Side-chain swaps in a minibinder against a hemerythrin-like protein

The target is a hemerythrin-like domain-containing protein from Gammaproteobacteria.

Target sequence: MNTTDNWLVHDHRKYETALREVELAAGAGRWEEAERLFREFVEDFKLHMRIEDEVLYPMFRETVADSREDIDSLVEDHDDIVRMLHDLAYVLRHRESEHFEASLEPLYRMMLDHDAYEEEVFSRFGDSTLLARRDEAMARLNRMQPSDNRREWSF

Starting binder sequence: MPYDFIDGLSREEYEAYREYSLAELMLRFFFRQLRRAVLRGGSFDPVERRFRRRVEKYSGTEAAEIYREEAAKFRALLARARAQ

The two are predicted to dock like this:
């Protein structure tokens, strides 16, 4: 099978593109459009991160001892990316054009590096069949109850 | 809507709400990149050079506490990797 069935890589390219579309809209002064695009991106991206935080990362930590520090590093990325998403949401909502690029560029850099590193880690330690099984990961997530271990989203 | 909650904050309130400044977040990110390079294996010389170039920059800054915390973690990881 070709690379087009890898949902992780597909999602990463989609989110990287979506963030650039937000940049283009805001740069053109279309703030209502930029905010709508950002909200759509965040809804998809939050689900992507939840699947990783609550299903995939724990599976790696529990079954591949050598991956634990790499996985912890990826979780740190998620924490900081969420913090940066809150900042960007604030900037977009308040139309702070002079702060928009200062907030966006670091987020984009962190996302690009995160995505590349995560793909490397999953390739090094992961089963490619597992990466293709997004539906099973989603089913596991849907069976999980909200818990004190679950990341809270407040967008 | 989450954005409605954020709209209720002044600039000052928002800055007090967030845990880390952008500069602090980028410093945390820099140290994660260093640790990742150590975890990949190979020569530690390029990684240690990147670390040393940053040391002077953060002395006496608002980010000094984050720097100290992250540098301690990095030094500990590097020591463990060298002992392998």

All structures and binding effects described here are computed predictions, and none is an experimental finding.

The first trial is R36V/K73N, and the expectation is that it weakens binding greatly. In the second helix of the starting binder, R36 forms salt bridges with target D77 and D113, hydrogen-bonds to target S73 and rests against target Y117. Valine, short and uncharged, keeps none of this, and the pose shifts. Binder position 73 makes no lasting contact with either side chain, so the lost charge pairs are the likelier cause. The starting design remains the parent.

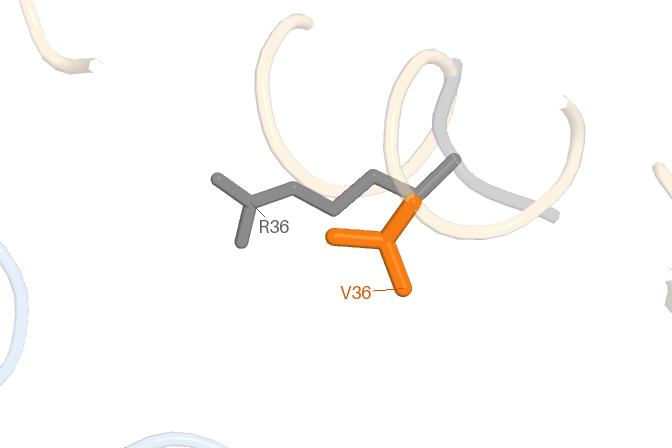
R36V, with the old binder overlaid on the new pose, the old side chain in gray and the new in orange; target residues, blue in these close-ups, are too distant to be drawn. Throughout, dashed lines are the polar contacts of just the one model drawn; the text follows the consensus of the predictions, so the two can differ.

With I6L/R11K, predicted binding stays about where it is. Leucine in the binder's first helix lies against target Y90 as isoleucine does, and lysine preserves the salt bridge to target E96. Both swaps conserve the chemistry of the contact, and neither is carried forward.

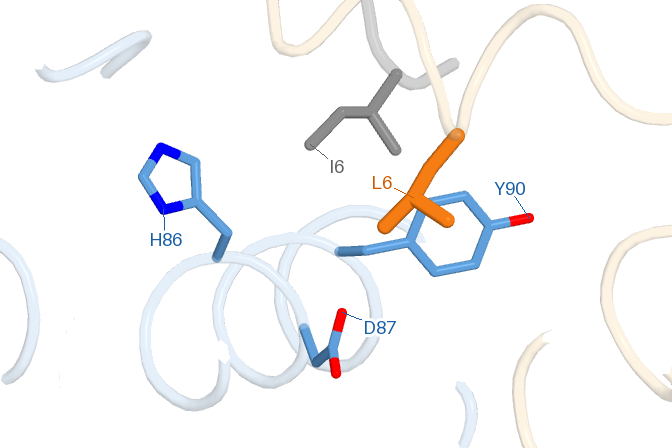
I6L beside target H86, D87 and Y90, with the old binder overlaid on the new pose.

The model suggests that R36K/R54H leaves affinity higher than before. Binder K36 gives up the hydrogen bonds to target S73 but still touches S73 and Y117 and bridges D77 and D113. Position 54, in the binder's third helix, has no stable contact before or after. Lysine may fit between the two aspartates more comfortably than arginine, although the gain cannot be assigned to either swap alone. This variant becomes the parent.

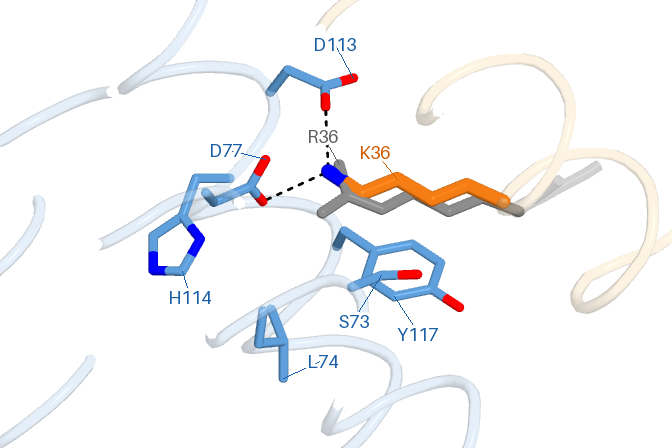
R36K among target S73, D77, D113, H114 and Y117.

Y3N/R32M is expected to weaken binding sharply. Binder R32 pairs with target D77 and D80, whereas methionine only lies against S73 and E76, leaving this acidic stretch with one fewer positive partner. In the first helix, Y3 contacts target R83 and H86, and the smaller asparagine merely grazes the surface. Either loss could contribute, and the parent is retained.

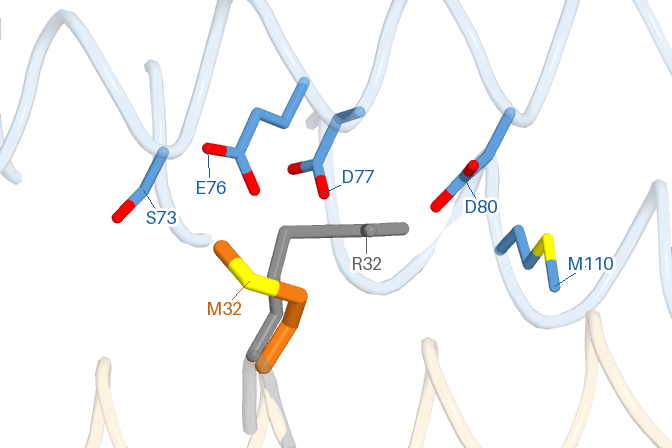
R32M near target S73, E76, D77 and D80.

What happens to predicted binding with L25K/R40M is a steep fall. Binder L25 sits against target D80, R83 and M84. In the shifted pose, lysine instead reaches the backbone of target A102 and touches P106, perhaps because a positive charge is unwelcome beside R83 and M84. Methionine at binder position 40 also loses the salt bridge to target E120 and the contact with Y117. The pair is dropped.

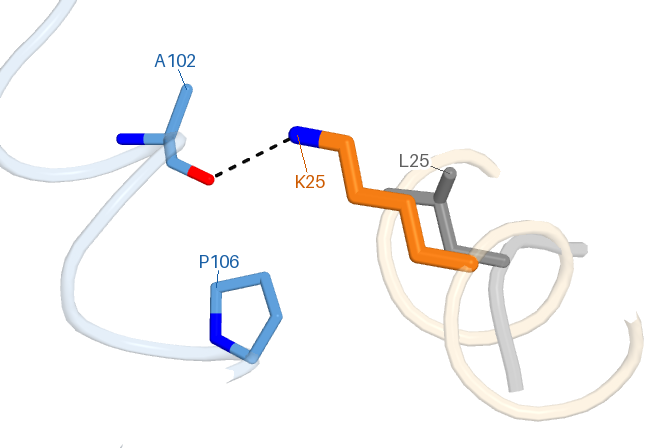
L25K near target A102 and P106, with the old binder overlaid on the new pose.

According to the model, R28L/K36R leaves affinity much lower than the parent's. Binder R28 forms a salt bridge with target D80, and leucine has no persistent contact in its place. R36 recovers the interactions it has in the starting design. Removing a partner for D80 is a plausible cause, but undoing the lysine swap may also cost something. The parent stands.

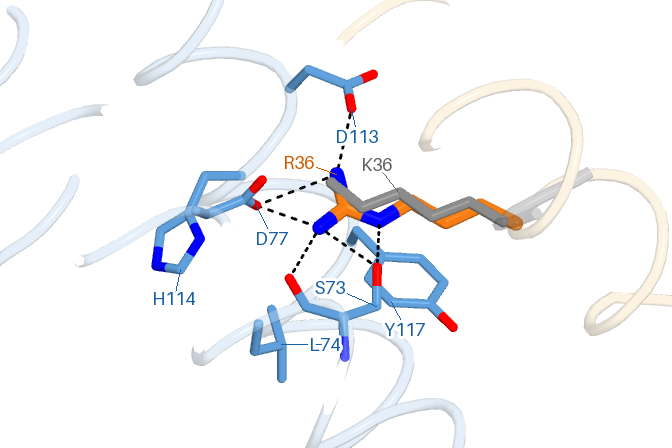
K36R among target S73, D77, D113, H114 and Y117.

The prediction for Y14H/K36A is that it weakens binding substantially. Histidine in the binder's second helix keeps the tyrosine's contact with target Y90 and adds one with D87. Alanine still touches target Y117 but cannot bridge D77 and D113, and the pose shifts. The resemblance to the valine trial points to the missing charge at position 36, and the swaps are not kept.

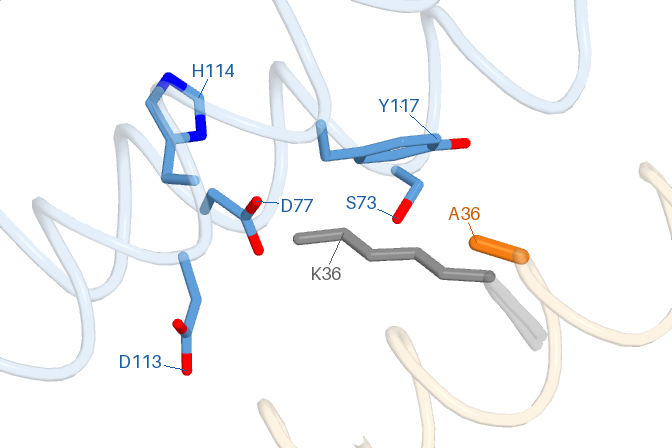
K36A with target S73, D77, D113, H114 and Y117.

Under Y3W/E15I, computed binding holds roughly steady. Tryptophan stays against target H86 and trades R83 for V82 and R151, while isoleucine replaces a hydrogen bond to target H99 with a nonpolar contact. Elsewhere, binder Y17 loses its hold on target D87 as Y14 and R18 engage it. These exchanges appear to balance, and the parent is unchanged.

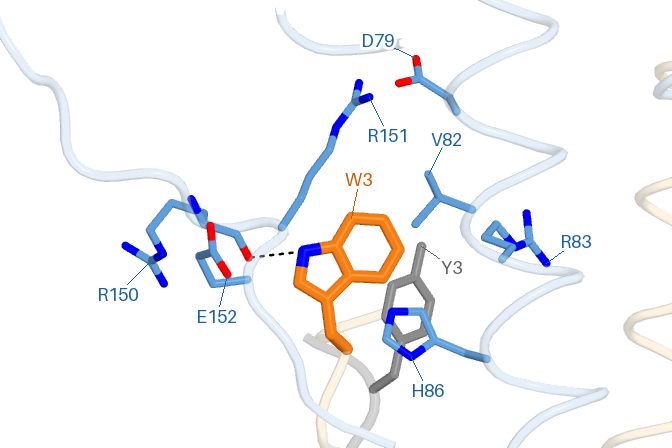
Y3W near target V82, R83, H86 and R151.

The model indicates that Y3H/L25W leaves affinity about where it was. Histidine hydrogen-bonds to target R93 and the backbone of H86, and lies against A89 and Y90. Tryptophan keeps the leucine's contacts with target R83 and M84, reaching D87 in place of D80. Both binder positions seem able to accommodate these rings, but without a clear gain neither is adopted.

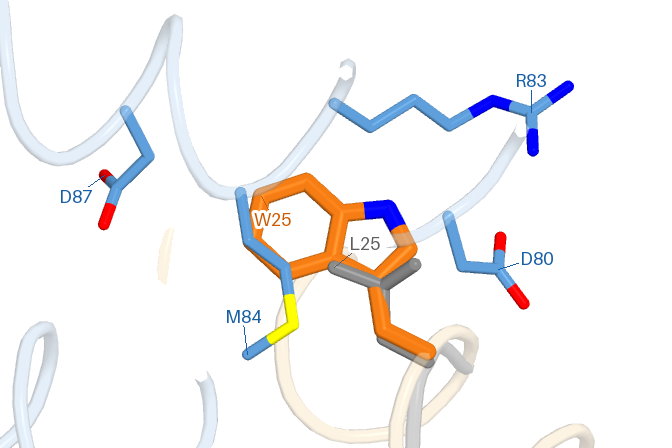
L25W beside target D80, R83, M84 and D87.

The expectation for F29P/R40S is much weaker binding. Binder F29 covers target M110 and D113, while proline touches only M110 and, lacking a backbone amide hydrogen, is likely to distort the second helix. Serine at position 40 gives up the salt bridge to target E120 and only brushes E69. The pose shifts, either swap could be responsible, and both are discarded.

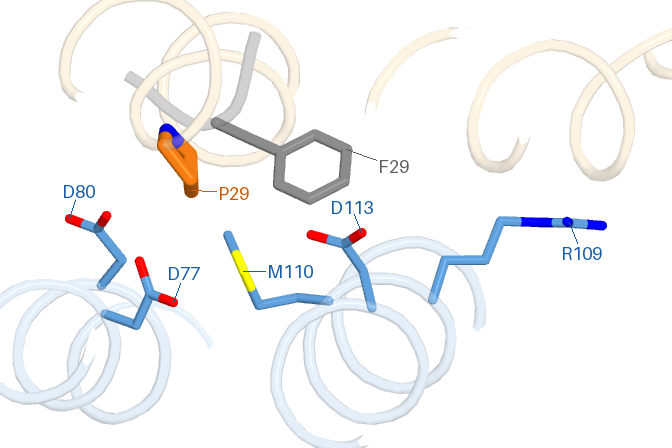
F29P near target D77, D80, R109, M110 and D113.

With P2S/K36Y, predicted binding goes down by a wide margin. Near the binder's N-terminus, a backbone hydrogen bond to target E152 replaces the proline's contact with that residue. Tyrosine at position 36 touches target Y117 and hydrogen-bonds to D77, but the salt bridges to D77 and D113 are gone. A neutral hydroxyl is probably a poor substitute for a charge here, and the parent is kept.

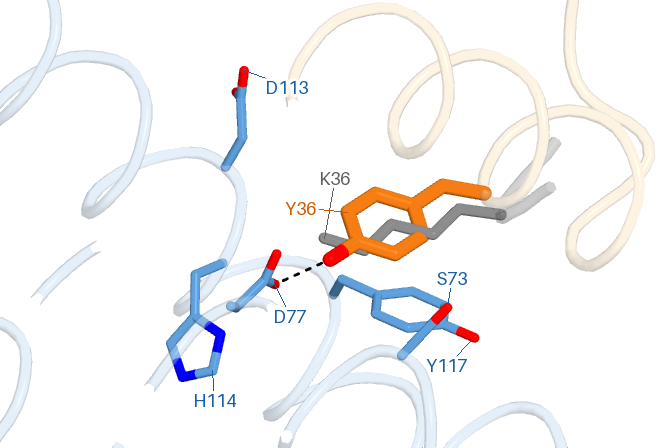
K36Y among target S73, D77, D113, H114 and Y117.

The model suggests that I6L/S21D raises affinity above the parent's. Leucine again rests against target Y90. Binder S21, in the second helix, hydrogen-bonds to target R83 and D87, and aspartate replaces these bonds with a salt bridge to R83. The binder's N-terminus also resettles, with M1 against target F155, P2 against H86 and Y3 against D87. Because I6L makes little difference when paired with R11K, the new charge pair is the likelier source of the gain, though it is not tested alone. This variant becomes the parent.

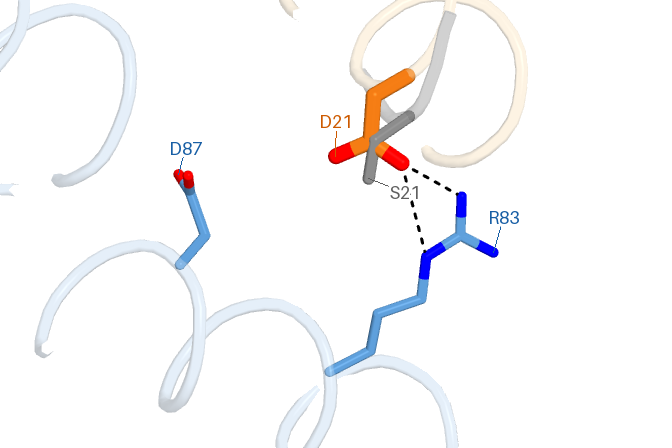
S21D beside target R83 and D87.

L25E/K36D is predicted to weaken binding severely. Aspartate puts a negative charge where binder K36 pairs with target D77 and D113, and in the different pose that results it lies near the like-charged target E76. Glutamate at position 25 leaves target D80, R83 and M84 for P106. Repulsion from the acidic surface is a reasonable inference, and the pair is rejected.

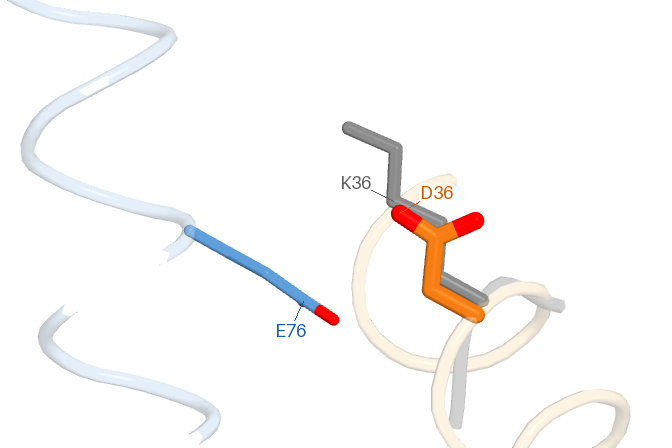
K36D near target E76, with the old binder overlaid on the new pose.

What happens to computed binding with E24Q/M26K is a large drop. Binder E24, like D21, forms a salt bridge with target R83, and neutral glutamine holds no stable contact. M26 only skims target P106 and R109, while lysine settles against P106. The lost salt bridge may explain the result, as may a new positive charge in the vicinity of R109. Neither swap is carried forward.

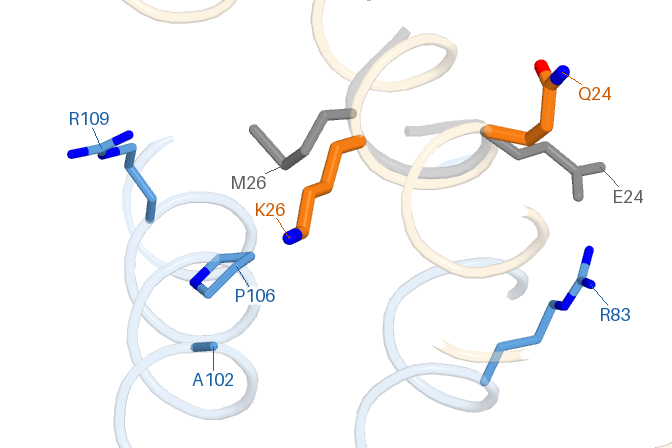
E24Q/M26K near target R83, A102, P106 and R109.

In the model, L25M/Q33K leaves affinity lower than before. Binder Q33 hydrogen-bonds to target D113, whereas lysine pairs with D77 in a different pose. Methionine at position 25 moves from target D80, R83 and M84 to P106. An added salt bridge apparently does not make up for the rearrangement, although it is unclear which swap drives it. The parent is retained.

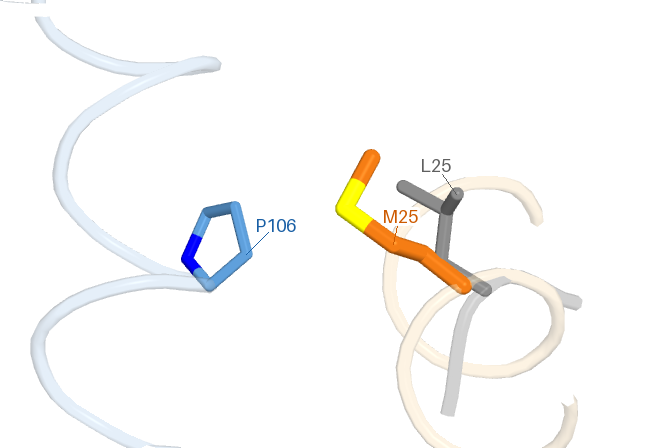
L25M near target P106, with the old binder overlaid on the new pose.

The expectation is that L25F/F30H weakens binding markedly. Phenylalanine at binder position 25 keeps the contacts with target D80, R83 and M84, and position 30 has no lasting target contact in either form. Some contacts of the binder's N-terminus are lost, but the contacts at the swapped positions do not explain so large a decline. The parent stands.

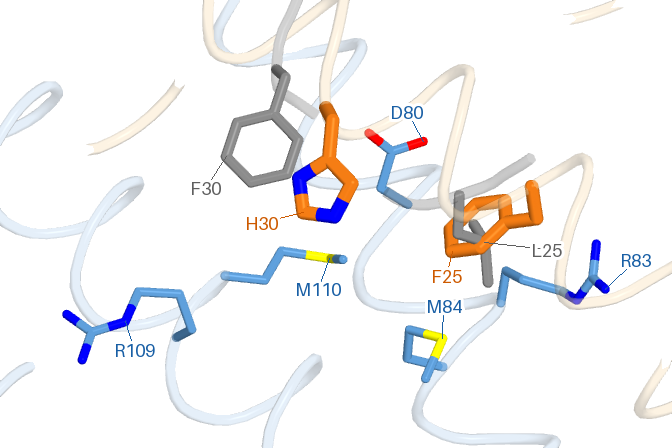
L25F/F30H with target D80, R83, M84, R109 and M110.

With F30K/R32D, predicted binding falls far, and the model finds no reliable placement for the binder. In the parent, R32 forms salt bridges with target E76, D77 and D80, while F30 has no stable target contact. Aspartate would face that acidic cluster with the same charge, which is the most evident liability, though an effect of F30K cannot be excluded. The variant is discarded.

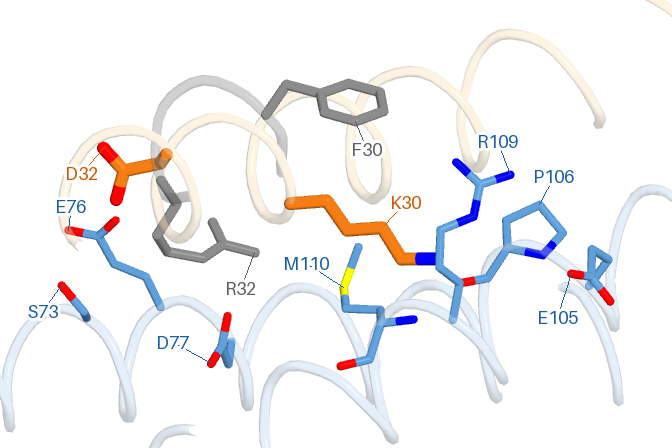
F30K/R32D overlaid on the parent's pose, with target E76, D77, P106, R109 and M110.

The model suggests that P2L/K36W leaves affinity far lower, again without a trustworthy pose. The swaps replace binder P2, which touches target H86, and K36, which bridges target D77 and D113. Tryptophan is bulky and uncharged, so the result fits the other trials that remove the positive charge at position 36, but its contacts cannot be read. The parent is unchanged.

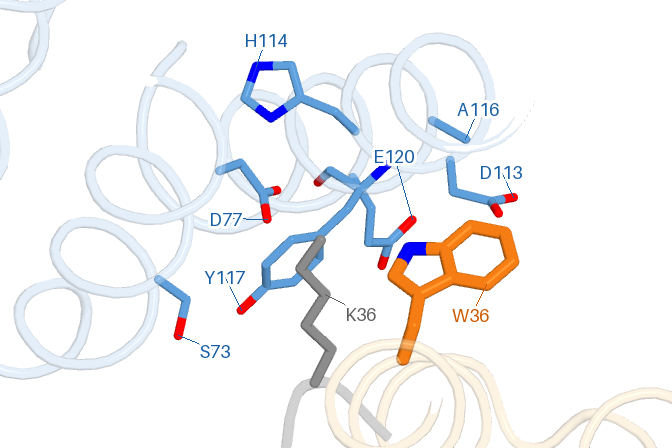
K36W with target S73, D77, D113, Y117 and E120.

F29H/R32K is expected to weaken binding considerably. Histidine keeps the phenylalanine's contacts with target M110 and D113 and adds a hydrogen bond to D113. Lysine still bridges target D77 and D80, but loses the salt bridge to E76 and the arginine's close fit against S73, E76 and D77. Charge alone may be insufficient at binder position 32, or a more polar ring may suit target M110 less well. Neither swap is kept.

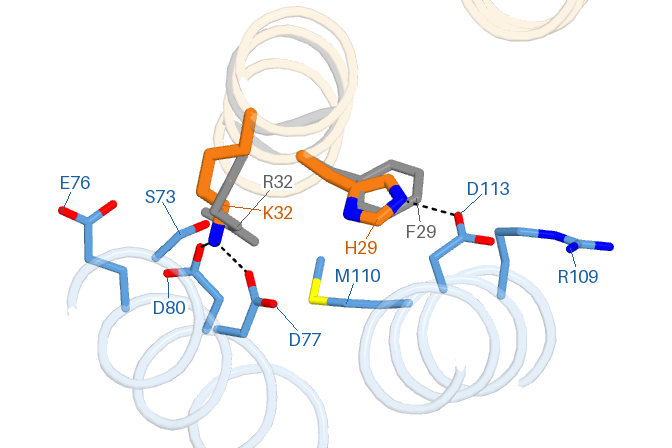
F29H/R32K among target S73, E76, D77, D80, M110 and D113.

The best design overall carries I6L/S21D/R36K/R54H. It is predicted to bind far better than the starting design, and its interface is modelled with confidence.

Final binder sequence: MPYDFLDGLSREEYEAYREYDLAELMLRFFFRQLRKAVLRGGSFDPVERRFRRHVEKYSGTEAAEIYREEAAKFRALLARARAQ

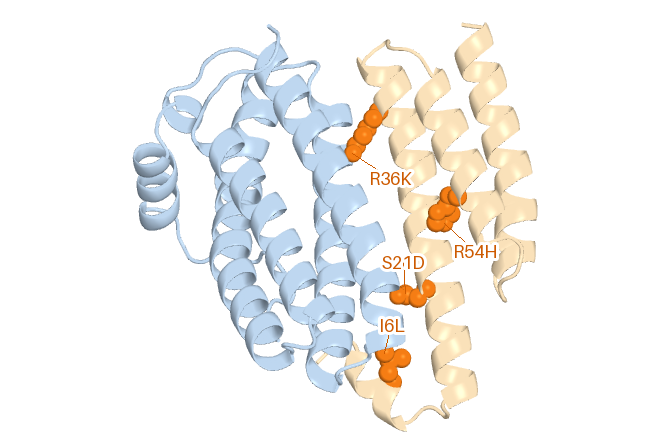
The whole final complex, with the target in pale blue, the binder in pale orange and the side chains that differ from the start as orange spheres.

Against this target, the predictions favor a long binder helix that presents positive charges to an acidic surface. Binder R28 meets target D80, R32 meets E76, D77 and D80, K36 meets D77 and D113, and R40 meets E120. Lysine is the preferred residue at position 36, with arginine workable, while every variant with a neutral or acidic residue there fares much worse. Position 32 appears to need arginine specifically. Beside target R83 the charge preference reverses, favoring the binder's acidic D21 and E24.

Between these charges, the predictions favor binder L25 against target R83 and M84, with tryptophan tolerated, and F29 against target M110. Positions 3, 6, 11 and 15 accept some substitutions, including other aromatic rings at 3 and either leucine or isoleucine at 6. They disfavor removing or reversing the paired charges, putting a charge at position 25 and placing proline within the binding helix. Both variants that replace F30 also fare poorly, so a residue without target contacts is not necessarily free to change. Since every trial combines two swaps, each of these preferences remains an inference.